Variants of a minibinder against pyridoxine 5'-phosphate synthase

The target was pyridoxine 5'-phosphate synthase from Bacteroidota, possibly a single domain of it.

Target sequence: MVKHAADTGCDRIELYTESYARNFHINKEMAIEDYVKAAEEANKLGLEINAGHDLNLDNLNYFQKNIINLKEVSIGHALICDALYYGLENTIQAYLRQLRNY

Starting binder: GIHLDSELEIDLERDTAKVIFPKLAELAEDLAVVRRLYRQIKGRFPDDELAEAFESDLLIGARLFIDFSRQGRAVEIELVTADGRRLRRRAQ

Backbone model:
Amino acid sequence: MVKHAADTGCDRIELYTESYARNFHINKEMAIEDYVKAAEEANKLGLEINAGHDLNLDNLNYFQKNIINLKEVSIGHALICDALYYGLENTIQAYLRQLRNY
Amino acid sequence: GIHLDSELEIDLERDTAKVIFPKLAELAEDLAVVRRLYRQIKGRFPDDELAEAFESDLLIGARLFIDFSRQGRAVEIELVTADGRRLRRRAQ
């Protein structure tokens, strides 16, 4: 779930979000629970947070609203599917909109 | 299926995004995807040699890197063809 990435002058962890994505549509509160705990622990240690793997337009907003100190997200295969369907620029804007907290 | 190793990285503090294909796409279905993405952005950097190579039956490898910032876009493109051409281009 957590991987340390130490190449920014401030240590970062990466949250591997496959389990969150898999369980999001079943029970999103349960799906995110361990990730919230990991983010709180990282924050206590002064670590910044990246997240990725299977994040998409459905599950990203809830994730970013609940994960403190999230600095970077990575979208993998969903990017390709979304860009082929919506267009690359429209896709980028849609993901940015999910990361805005409103 | 598609085996393309790609990533959209979004920096939440800067509100910027990068699309990264770190490896040269070589499988036919992956090349088709890279061609479709190139066609969406090609008006930003007209280059007849690049355009010809992307549409060629000789295309055997392709890679894109695209940086979307508030101020503009930076694009790197690398292509390899079966007749030995290797094309690298940078544009903003």

All structures and binding changes described here were a model's predictions for each variant, not measurements.

1. The first variant, L12V with V19M, left predicted affinity about level with the starting design, which remained the baseline. The smaller V12 kept its backbone hydrogen bond to target K71 but lost target L70, while M19 lay against target I80 in place of L79 and I92. The binder shifted, apparently trading one hydrophobic fit for a comparable one.

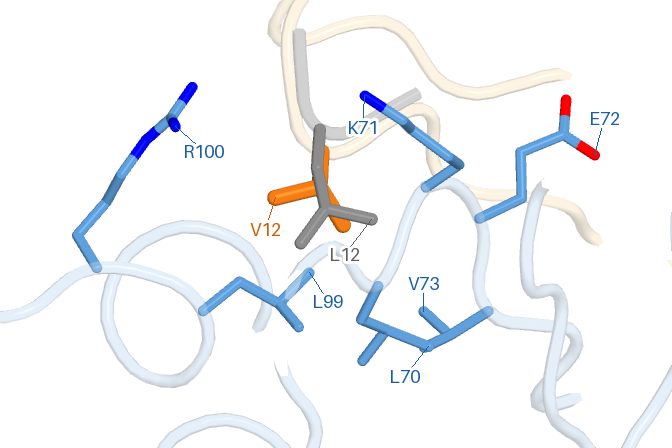
L12V near target L70, K71 and L99, with the old side chain gray, the new one orange and target residues blue. Throughout, dashed lines are the polar contacts of just the one model drawn; the description keeps to bonds found in a majority of the models.

2. S6H, E7M and D11W together made no real difference to the modelled interface. H6 kept target I80 and added a hydrogen bond to the target's G76 backbone, and W11 rested on target E72. M7 lost the hydrogen bond to target S74, so gains and losses may have cancelled.

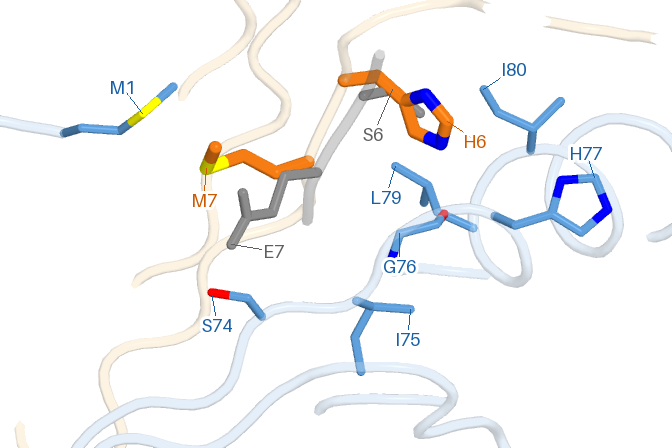
S6H and E7M beside target S74, G76 and I80.

3. With A17I, predicted affinity decreased. The alanine had only grazed target I92, and the variant could not be placed reliably on the target. Perhaps this strand position had no room for a branched side chain.

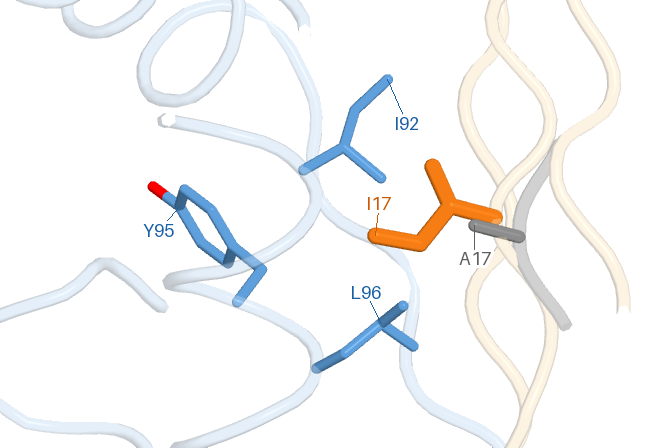
A17I with target I92, Y95 and L96.

4. The variant carrying L12I, D15A and Q40K was expected to be a weaker binder. In the baseline, L12 touched target L70, K71 and L99, D15 formed a salt bridge with target R100, and Q40 hydrogen-bonded to the target backbone at A83 and L88. No dependable pose emerged, and no single swap could be blamed.

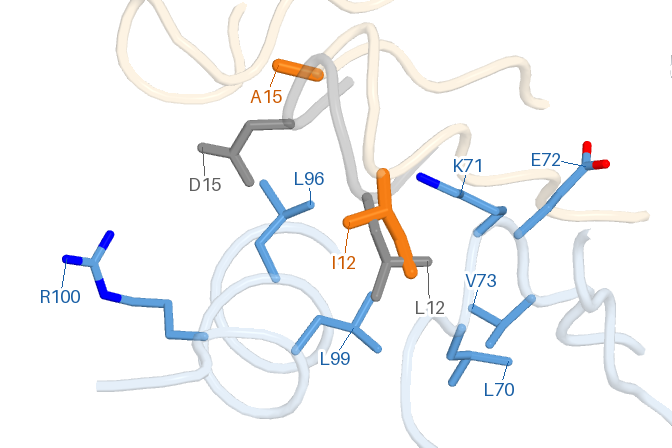
L12I and D15A near target K71, L99 and R100.

5. The modelled interface deteriorated with V33Y and F68W. V33 had sat against target I80, and F68 against target E89 and I92. Either larger aromatic might have crowded the site, but the new binding geometry was uncertain.

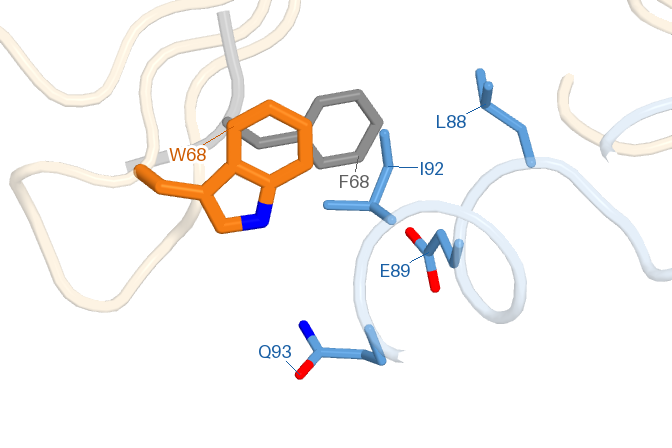
F68W laid onto the baseline pose, near target E89 and I92.

6. I10F alone lowered predicted affinity. I10 had paired its backbone with target V73 and nestled its side chain among target V73, Y95, L96 and L99. The variant had no well-defined pose, suggesting that a rigid ring suited this hydrophobic patch less well.

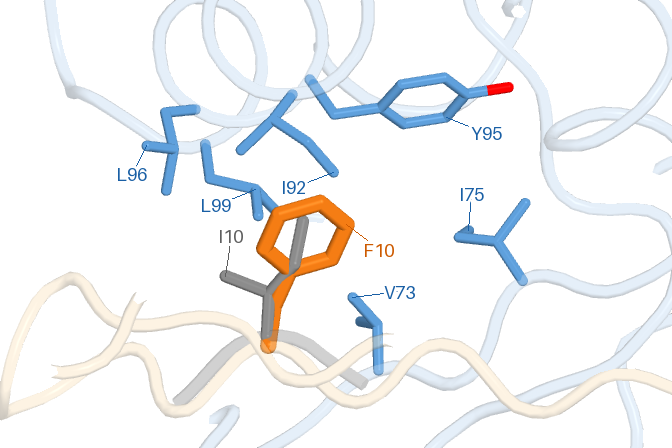
I10F among target V73, Y95, L96 and L99.

7. Combining V19F with I41V gave a weaker predicted binder. V19 had contacted target L79 and I92, whereas I41 only brushed target L88. The new contacts were uncertain. Flexible methionine had been tolerated at position 19, so the stiff ring was a plausible, though unproven, cause.

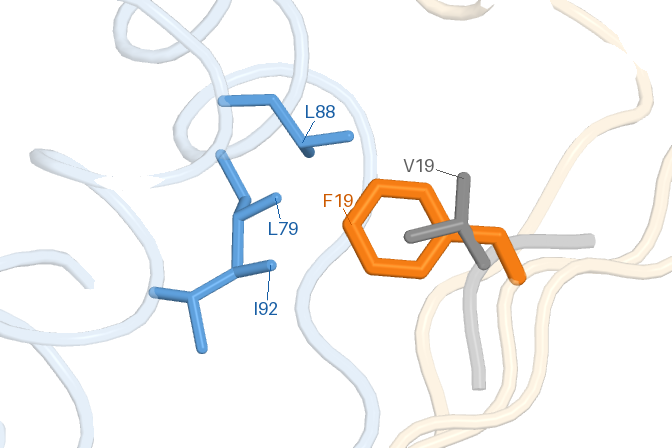
V19F near target L79, L88 and I92.

8. Under L8R, the modelled interface deteriorated. L8 had paired its backbone with target I75 and rested on target I75, L79 and Y95. The variant found no reliable placement, probably because a charge is costly to bury among such nonpolar neighbours.

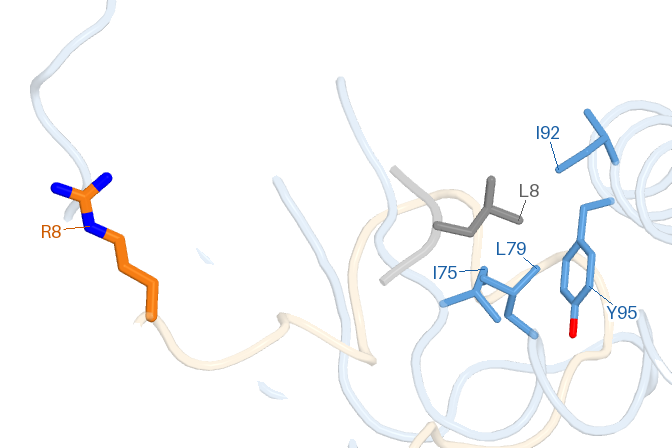
L8R laid onto the baseline pose, among target I75, L79 and Y95.

9. With S6A and E9R, predicted affinity increased greatly, and this variant became the baseline. E9 had held a negative charge close to target E72, and R9 now lay against that glutamate. A6 touched target I80 more lightly than serine had, and binder E7 lost its hydrogen bond to target S74. Relief of charge repulsion was the likeliest explanation, although neither swap was tested alone.

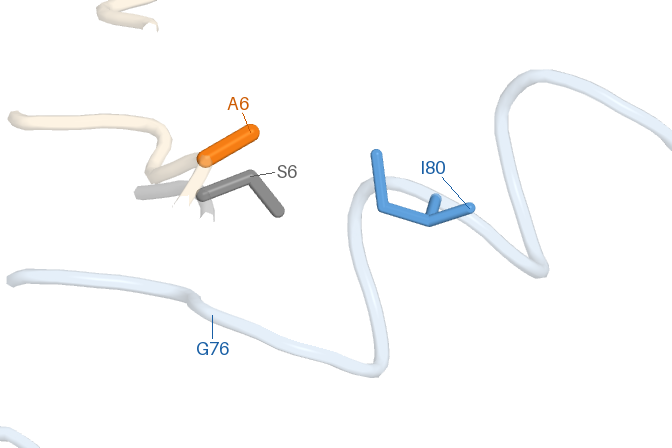
S6A beside target G76 and I80.

10. D15R, K23A and K42V reduced predicted affinity relative to that new baseline. Position 15 exchanged its salt bridge with target R100 for hydrogen bonds to the target backbone at L96 and L99, while binder Q40 lost its bond to target L88. Positions 23 and 42 had no consistent target contact before or after, but could have acted indirectly.

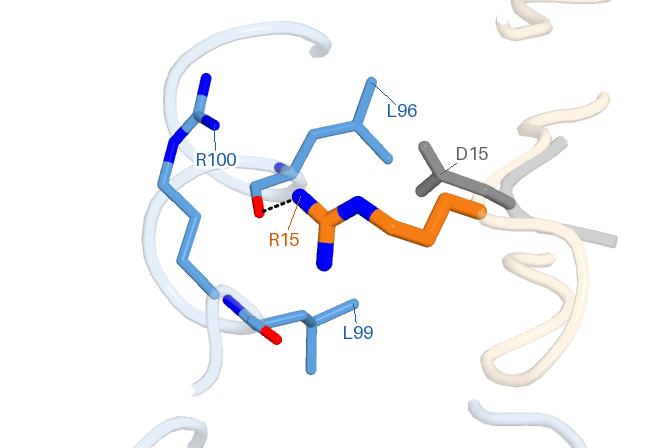
D15R near target L96, L99 and R100.

11. I10W with V33I was expected to make a much weaker binder. I10 had been lodged against target V73, L96 and L99, and V33 against target L84. The variant's pose was unresolved. Given the earlier phenylalanine result, aromatic bulk at position 10 was the leading suspect.

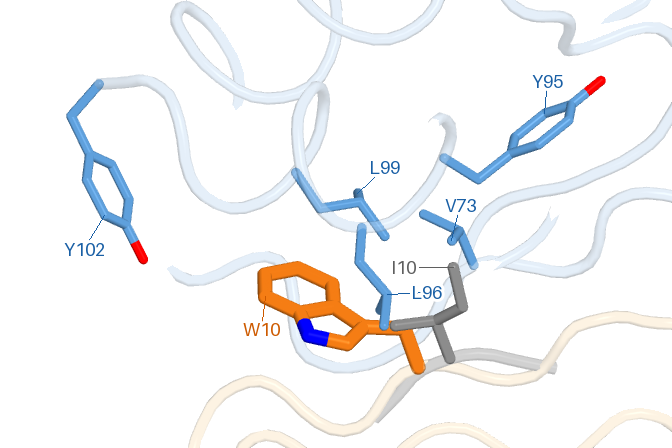
I10W among target V73, Y95, L96 and L99.

12. The single swap Q40L made the modelled interface deteriorate sharply. Glutamine had hydrogen-bonded to the target backbone at A83 and L88 and leaned on target G87. Leucine, whose side chain cannot form such bonds, merely skimmed those residues. This exposed stretch of backbone seemed to call for a polar partner.

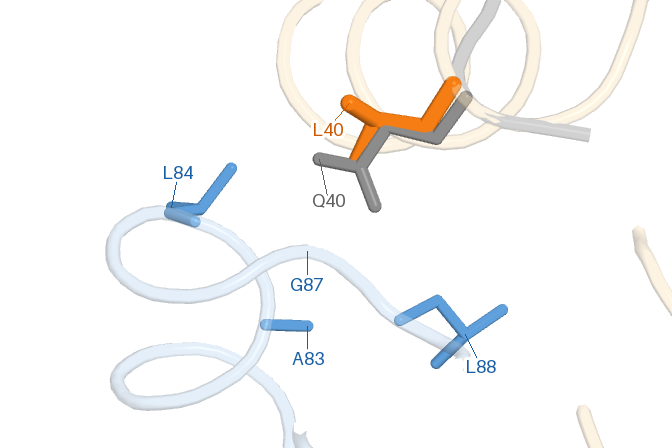
Q40L beside target A83, G87 and L88.

13. Predicted affinity fell steeply with D11A. The aspartate had made only glancing contact with target K71, and the variant gave no trustworthy pose. The contacts did not explain so large a loss.

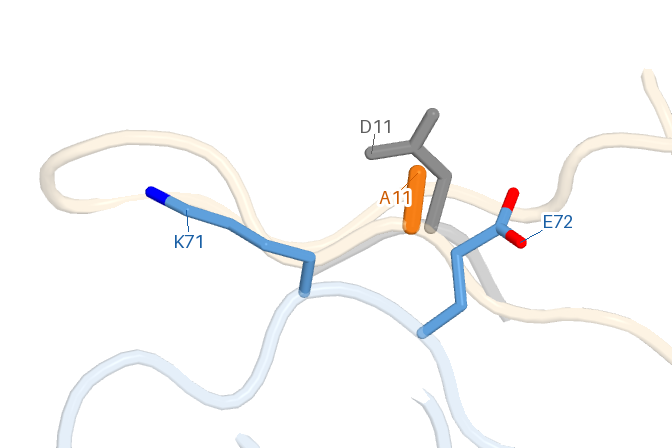
D11A near target K71 and E72.

14. E7L, L12D and R44P produced a far weaker predicted binder. L7 contacted target S74, and D12 gained a salt bridge to target K71 but gave up target L70 and L99. P44 lost arginine's salt bridge with target E89. Lost hydrophobic contact and a proline within a binder helix could both have contributed.

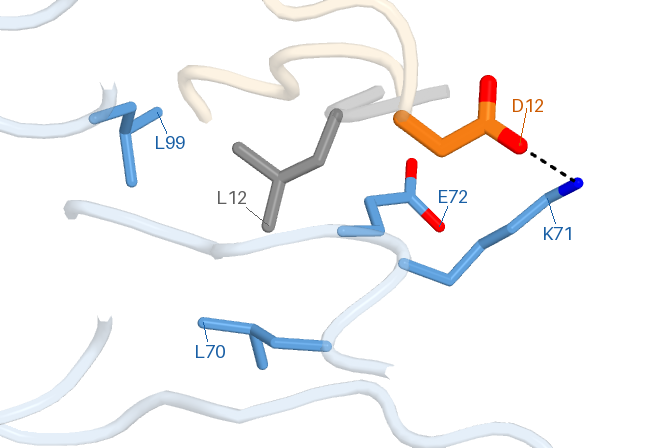
L12D near target L70, K71 and L99.

15. The modelled interface improved with D15R, R36L and A51R, and all three were carried forward. R15 lost the salt bridge to target R100, L36 touched target L84 more lightly than arginine had, and position 51 still had no lasting target contact. Elsewhere, binder A6 settled onto target I80 and binder L12 onto target E72 and V73, while binder R44 lost its salt bridge. Since D15R also appeared in variant 10, its companions probably made the difference.

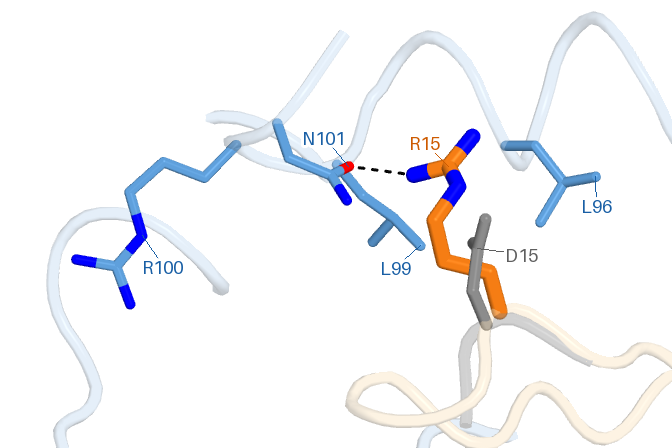
D15R with target L96, L99, R100 and N101.

16. Pairing L4Y with I10S caused a large decrease in predicted affinity. L4 had covered target I80, and I10 had met target V73 and L99. The new complex was too uncertain to read. Small, polar serine would probably fill that hydrophobic site poorly, though the tyrosine may also have mattered.

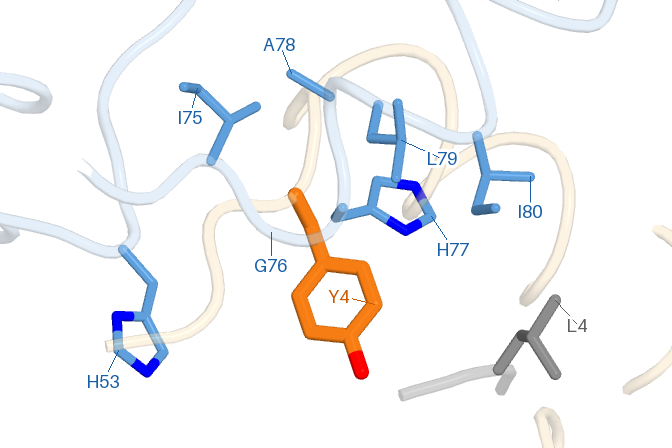
L4Y laid onto the baseline pose, near target G76, L79 and I80.

17. The S69D variant was expected to be a stronger binder and became the baseline. The loop serine had no regular target contact, and aspartate only just reached target L96, so the benefit was probably indirect. Binder I10, F21 and V33 gained contact with target Y95, I80 and L84, respectively, although binder Q40 lost its bond to target A83 and binder R73 its salt bridge to target E89.

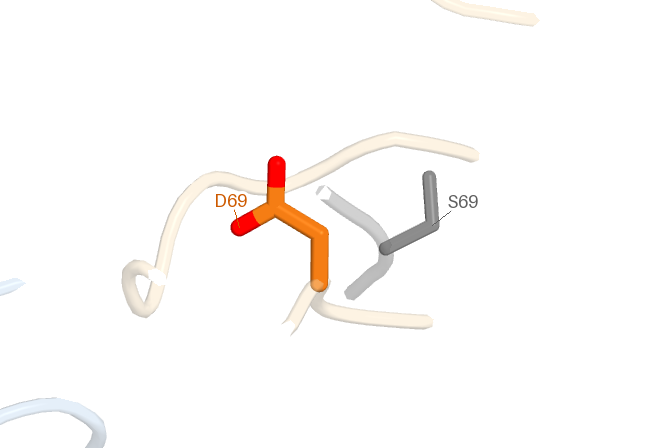
S69D, with no target residue close enough to be drawn.

The best design overall carried S6A, E9R, D15R, R36L, A51R and S69D. Its interface was modelled with confidence, and its predicted affinity was far above that of the start.

Final binder: GIHLDAELRIDLERRTAKVIFPKLAELAEDLAVVRLLYRQIKGRFPDDELREAFESDLLIGARLFIDFDRQGRAVEIELVTADGRRLRRRAQ

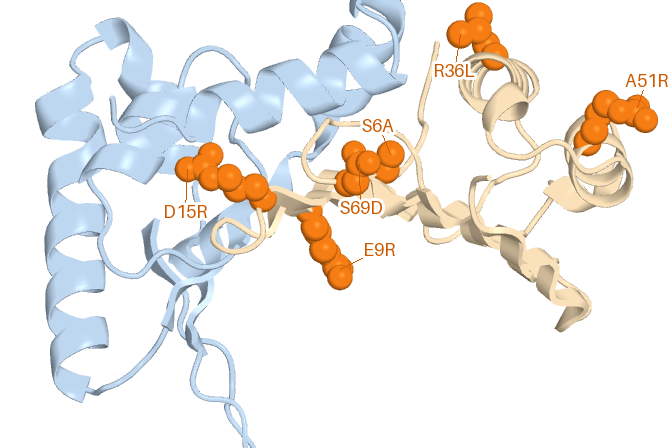
The final complex, with the target pale blue, the binder pale orange and side chains that differ from the start as orange spheres.

The predictions favored a binder whose backbone at positions 8, 10 and 12 paired with target I75, V73 and K71. Aliphatic side chains there, L8, I10 and L12, covered the hydrophobic surface around target L79, Y95 and L99. Between them, the preferred designs had arginine at position 9, facing target E72, and kept D11, where tryptophan was tolerated alongside other swaps but alanine was not.

Around that strand, the predictions favored nonpolar binder residues at 4, 6, 19, 21, 33 and 68 against target L79, I80, L84, L88 and I92. They also favored glutamine at 40 to bond with the target backbone and aspartate at 69, and the best design kept R44 opposite target E89. They argued against arginine at binder position 8, isoleucine at 17, leucine at 40 and aromatic rings at 10. Less certainly, because those swaps came in combinations, they disfavored an acid at 9 or 12, serine at 10, larger aromatics at 19, 33 or 68, and proline at 44.